User: The target is phosphoglycerate mutase from Bacillus: MRISFIRHGRLDSTIEPMTIISFREWMKQYDLGTTVKETPIPIETIEAIESAKLVVTSDQRRAVQSAAELLDSLSFIQNPLFREAEVSTSFYAPKWLKCKPNVWMFIGRTRWIVGYSKEVESYKEVRERARQAANMLHRYALVHGHIALVGHSYFNAMIGTELRAMGWSGSPIFHRKPWGCTTYTFHEAMDGNVLNTKLI

The starting design is an 85-residue minibinder: DDDDDDEDTLSIKDLERSLRLLKKAAAESGEEDRAEALAEVNEIYEKIGGPIHIPAFDVDSGEELKDMVDMLSEVLEEAKERARQ

In silico complex, binder last:
């Protein structure tokens, strides 16, 4: 069984240093943004989508638009279970301080992990959602063999952690570039140990 | 040995270790030594279910690391205050 995790396509977003006020606006525009069609799609990503028997997506615009670049809209299932873990920006920083978006994300994620989750899902709530998502993908893989998920870099990695705890094999380090593909595999434990060799 | 680790959370000790490593990264002149310190921070965060990739910084980004140190220090103090409540 296989689960292929795909990060949505690239958005037209600046990566230049910005103030916390500008970063809050940047986050809003990121949620409203449209994927850039001219981004090259890696061959392994195309192959994963083409070989998957079921394709699921986050219901967030950037994930749906990415899947729609490769598939008819009736050929994949949207589900809010696979939404990104939101970053709270309700923290103080000096007005003159400029940091790249990834630096602001790091600080926001750190605060979130230690319990500062005003206006967003808490870390514990997102961990539980990731467990639910992992269980759903595992059940889909039992039925379909190969599942592709078009989702988000942080939440996909959280699902991956839960899948590894369930016995799935895969890298803890995800391909986080736009369209990046990370594939997990599972070998059913009953293939050679007990069920087929002991009966007669 | 960290007895106050919860299985699914960062402890105050984990944040203190992360802060020391970021301070080390901010003080390092070599990119390899800086990247090594940041990799250790990523290892600490991995126990809570997700790696956080801190991008490498060039010479101008050394100022950003110092600002990250200051902001993480504030997060640590807020976490300590919350733990007392």
């Amino acid at each position: 069984m296989r689960i292929s995790f795909i990060r949505h396509g690239r958005l037209d977003s600046t990566i230049e240093p910005m103030t916390i006020i500008s970063f809050r606006e940047w986050m809003k525009q990121y949620d409203l943004g449209t994927t850039v069609k001219e981004t090259p799609i890696p061959i392994e990503t195309i192959e994963a989508i083409e070989s998957a028997k079921l394709v699921v997506t986050s219901d967030q615009r950037r994930a749906v638009q990415s899947a729609a670049e490769l598939l008819d809209s009736l050929s994949f299932i949207q589900n809010p279970l696979f939404r990104e873990a939101e970053v709270s920006t309700s923290f103080y920083a000096p007005k003159w301080l400029k940091c790249k978006p990834n630096v602001w994300m790091f600080i926001g994620r750190t605060r979130w992990i230690v319990g500062y989750s005003k206006e967003v899902e808490s870390y514990k709530e997102v961990r539980e959602r990731a467990r639910q998502a992992a269980n759903m993908l595992h059940r889909y893989a039992l039925v379909h063999g190969h599942i592709a998920l078009v989702g988000h870099s942080y939440f996909n990695a959280m699902i991956g952690t839960e899948l590894r705890a369930m016995g799935w094999s895969g890298s803890p380090i995800f391909h986080r570039k736009p369209w990046g593909c990370t594939t997990y595999t599972f070998h059913e434990a009953m293939d050679g140990n007990v069920l087929n060799t002991k009966l007669i | 040995d960290d007895d106050d680790d919860d299985e699914d959370t960062l402890s105050i000790k984990d944040l203190e270790r992360s802060l020391r490593l970021l301070k080390k990264a901010a003080a390092e002149s070599g990119e390899e030594d800086r990247a090594e310190a940041l990799a250790e921070v990523n290892e600490i965060y991995e126990k809570i279910g997700g790696p956080i990739h801190i991008p490498a910084f060039d010479v101008d980004s050394g100022e950003e690391l110092k600002d990250m140190v200051d902001m993480l220090s504030e997060v640590l103090e807020e976490a300590k205050e919350r733990a007392r409540q």

Where does it sit?

Model: Mainly against a largely hydrophobic target helix carrying V103, F106, I107, T110 and I113, using its second and third helices and the loop between them. The structures and binding outcomes here are computed, not measured, and may be mistaken.

User: Call the best design so far the reference. The first candidate is I48K, in helix 2, where isoleucine rests against target I113. What happens?

Model: Predicted binding is much stronger, making this the reference. K48 has no lasting target contact, while binder P51 now meets target M158. Removing the isoleucine may let the neighboring loop settle better.

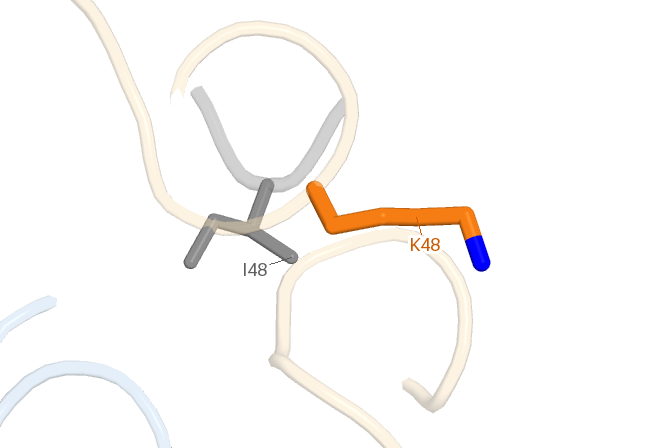
I48K, with the old side chain gray and the new orange; target residues, blue in other close-ups, are too distant to appear. The close-ups each come from a single predicted structure, whose polar contacts are dashed; the text goes by what most predictions agree on, which may be fewer bonds.

User: Binder M71, in helix 3, lies against target L97, W104 and I107. What about M71E?

Model: It comes out far behind in the prediction, with no reliable placement. A charge is probably costly in that hydrophobic patch.

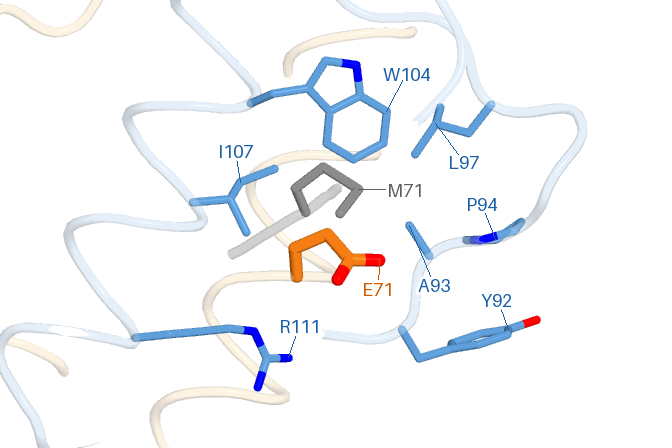
M71E beside target L97, W104 and I107.

User: And D8F with M68W? Loop residue D8 forms a salt bridge with target R127, and M68 in helix 3 touches target V103 and F106.

Model: The modelled interaction gets much weaker, and the pose is uncertain. The lost charge pair or tryptophan's bulk could be responsible.

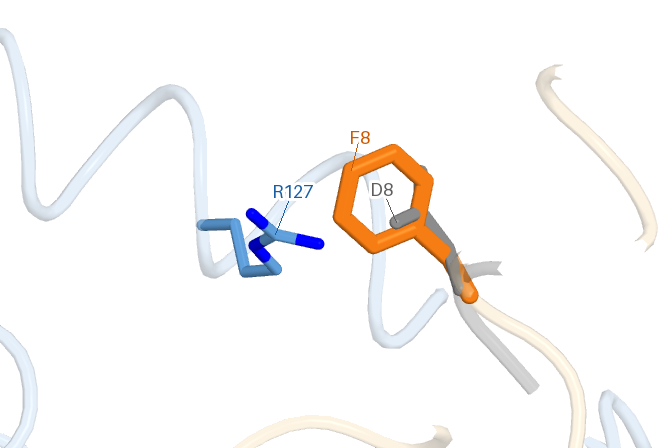
D8F near target R127, overlaid on the reference pose.

User: Next are G49K and E64T. The G49 backbone in helix 2 hydrogen-bonds to target Y123, while E64 in helix 3 touches target K100.

Model: By the model, this candidate is far less likely to bind. No dependable pose emerges to show which substitution is responsible.

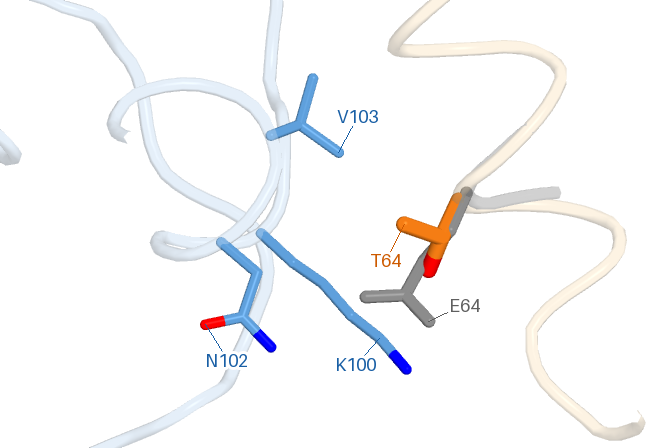
E64T overlaid near target K100, N102 and V103.

User: What about D8L, E64W and E78S? D8 and helix 3's E78 pair with target R127 and R111 respectively, and E64 meets target K100.

Model: Predicted binding is much weaker, without a convincing placement. Removing acidic side chains from beside basic ones plausibly hurts, though their effects cannot be separated.

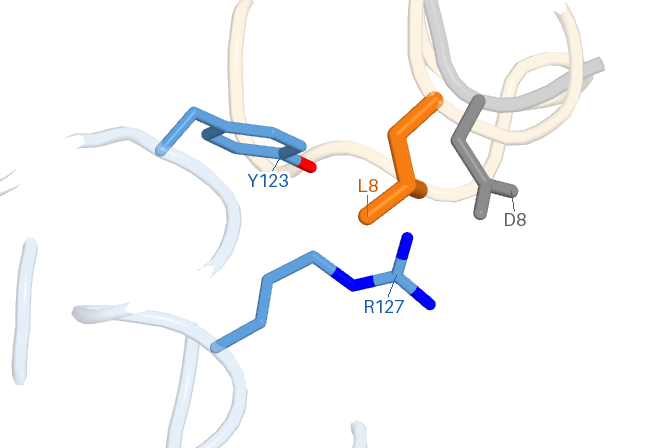
D8L overlaid near target Y123 and R127.

User: How do M71Y and E78D fare? M71 contacts target L97, W104 and I107, and E78 bridges to target R111.

Model: They fall far behind in the prediction. In a shifted pose, Y71 reaches target F91, A93 and P94 and hydrogen-bonds to the Y92 backbone, but leaves W104. The shorter D78 loses the salt bridge and only grazes target Y116. That loss or the shift may outweigh the added contacts.

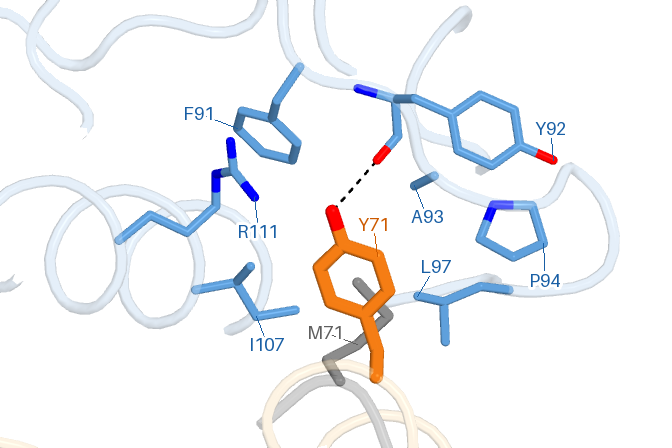
M71Y among target F91, Y92, A93, P94 and L97.

User: T9V and D58G change loop residues that only brush target I113 and N102, respectively. What follows?

Model: The modelled interaction gets weaker, so the I48K design remains the reference. V9 additionally skims target Y123, G58 skims target K100, and binder P51 gains target Y154. These contacts do not explain the decline.

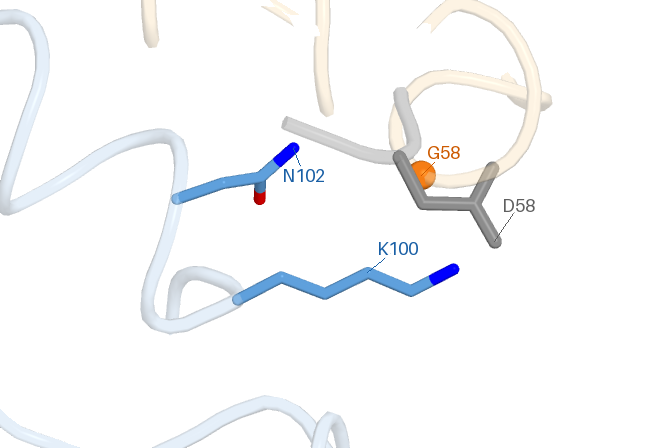
D58G near target K100 and N102.

User: Consider F57W, E64I and L72K. Loop residue F57 touches target F106, E64 touches target K100, and helix 3's L72 lies against target F106, I107 and T110.

Model: Binding is predicted to be much weaker, and the binder has no trustworthy pose. Burying lysine against a hydrophobic surface is one possible cause among the three substitutions.

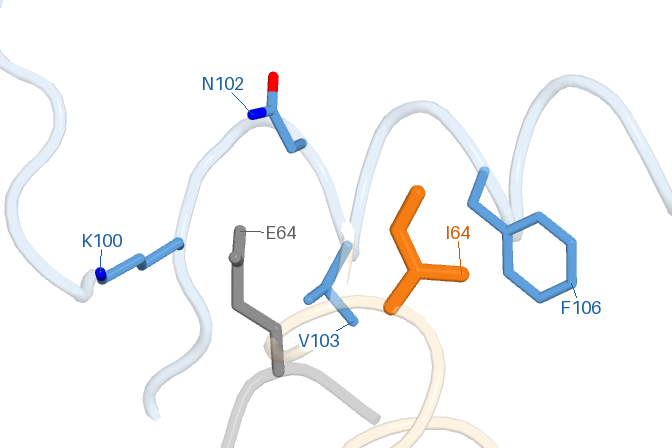
E64I overlaid near target K100, V103 and F106.

User: What about I54V and S61D, both in the loop? I54 rests on target F106, while S61 has no regular partner.

Model: The pair comes out ahead in the prediction and joins the reference. The pose shifts: V54 meets target N102, D61 forms a salt bridge with target K100, and the binder's P51 backbone hydrogen-bonds to target Y154. Charge pairing and a smaller side chain may both help seat the loop.

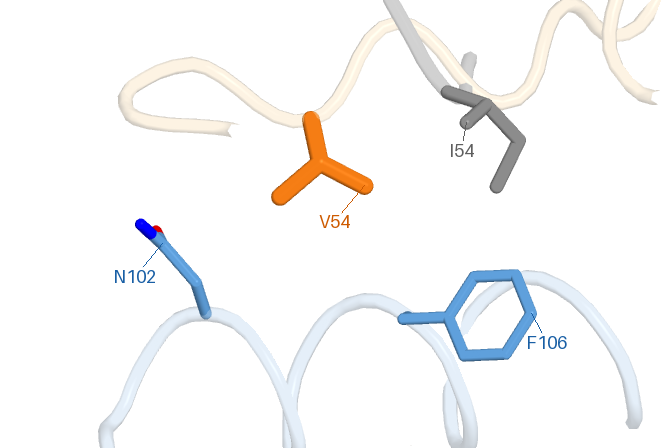
I54V beside target N102 and F106.

User: Now take D61S with M71E. D61 pairs with target K100, and M71 still contacts target L97, W104 and I107.

Model: Predicted binding is about unchanged, and the reference stays. The binder sits differently, with S61 grazing target R176 and E71 touching target K100 and V103 and hydrogen-bonding to the K100 backbone. Glutamate may be tolerated here because it escapes the hydrophobic patch.

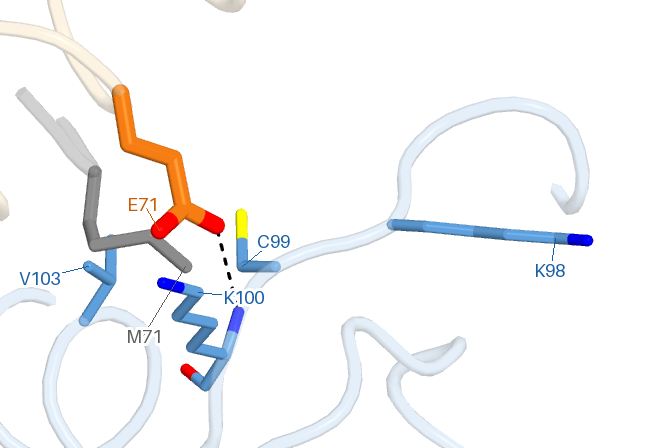
M71E near target K100 and V103.

User: In helix 3, E64 now touches target V103, D67 touches target C99 and V103, and V75 touches target I107 and R111. What do E64Q, D67H and V75I do?

Model: The modelled interaction gets stronger, and all three carry forward. With a shift in pose, Q64 hydrogen-bonds to the target backbone at K98 and K100, H67 lies against target L97 and C99, and I75 adds target T110. Some packing elsewhere is lost, including binder L22 on target F106. Glutamine can donate hydrogen bonds where glutamate cannot, which may suit this target loop.

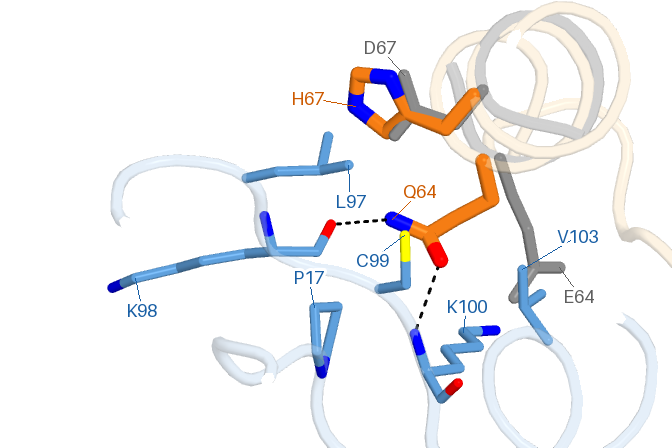
E64Q and D67H beside target L97, K98, C99 and K100.

User: What does H67D do alone, given histidine's contacts with target L97 and C99?

Model: It makes binding less likely, by the model. D67 keeps target L97 but loses C99, suggesting that the ring covers this patch better than a short, charged side chain.

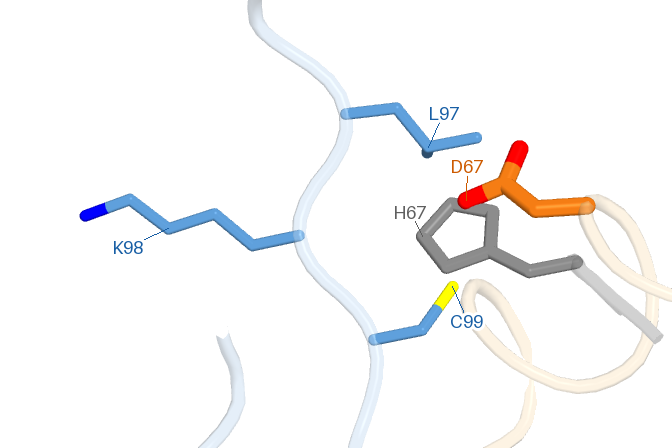
H67D beside target L97, K98 and C99.

User: And H67D together with V54I? H67 has those same partners, and V54 now rests on target F106.

Model: This candidate lands far behind in the prediction. D67 again keeps only target L97. I54 still touches target F106, but binder P55 loses target V103 and F106, and binder F57 loses target V103. The drop exceeds that of H67D alone, suggesting that valine lets its neighbors fit more closely.

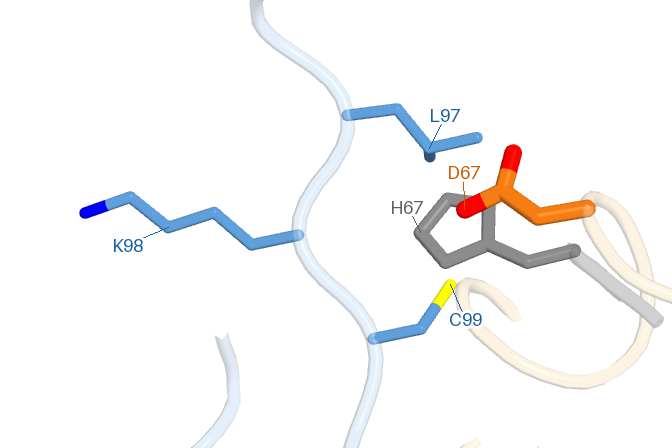
H67D in the paired candidate, near target L97, K98 and C99.

User: I75 sits against target I107, T110 and R111. How about I75F?

Model: Predicted binding is stronger, and this becomes the reference. F75 leaves target I107, keeps T110 and R111, and reaches V114 and Y116. Binder M71 trades target W104 for F91 and A93. The aromatic ring probably covers more of this surface.

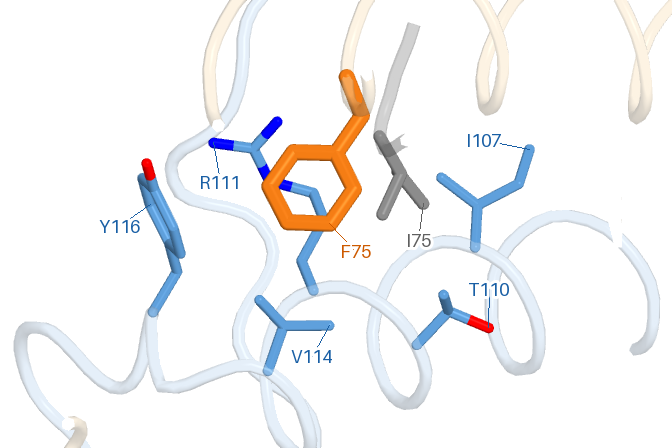
I75F among target I107, T110, R111, V114 and Y116.

User: What about G49K with F75I? The G49 backbone now hydrogen-bonds to target Y154, and F75 contacts target T110, R111, V114 and Y116.

Model: The modelled interaction gets weaker, so neither is kept. K49 touches target I113 but loses the hydrogen bond, and I75 retains only target T110 and R111. Losing the ring may suffice to explain this, leaving lysine's share unclear.

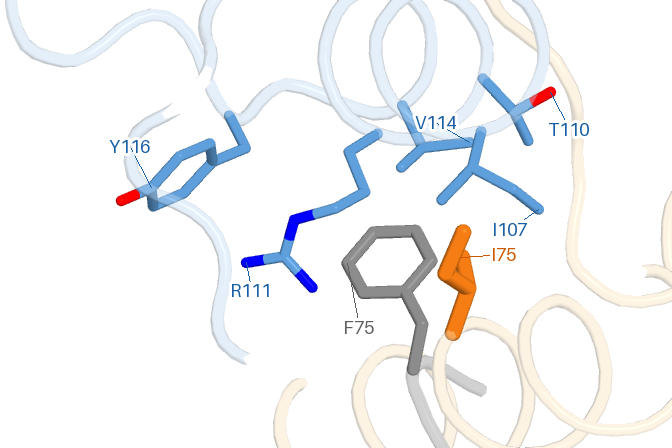
F75I among target T110, R111, V114 and Y116.

User: Which design is best overall?

Model: The one carrying I48K, I54V, S61D, E64Q, D67H and V75F. It comes out far ahead of the start in the prediction, with a confidently modelled interface.

Its sequence is: DDDDDDEDTLSIKDLERSLRLLKKAAAESGEEDRAEALAEVNEIYEKKGGPIHVPAFDVDDGEQLKHMVDMLSEFLEEAKERARQ

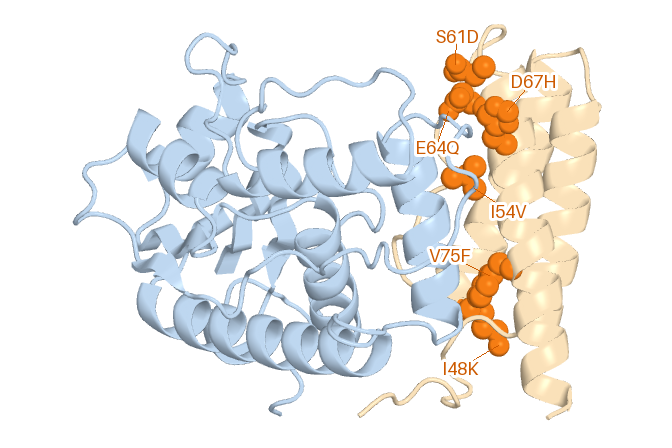
The final complex, with the target pale blue, the binder pale orange and the substituted side chains as orange spheres.

User: What does this target want from a binder?

Model: The predictions favor a hydrophobic face against the target helix around F106, supplied by binder Y45, I52, P55, M68 and L72. They favor methionine at binder position 71, phenylalanine at 75, compact valine at 54 and lysine over isoleucine at 48. Along the target loop from L97 to K100, they prefer histidine at binder 67. Acidic D61 and the Q64 amide also fit there, though neither is tested alone.

They disfavor aspartate at 67, isoleucine at 54 and glutamate facing the hydrophobic patch at 71. Less certainly, since the evidence comes from combined substitutions, they favor keeping binder G49, avoiding a charge at 72 and preserving the salt bridge from binder E78 to target R111.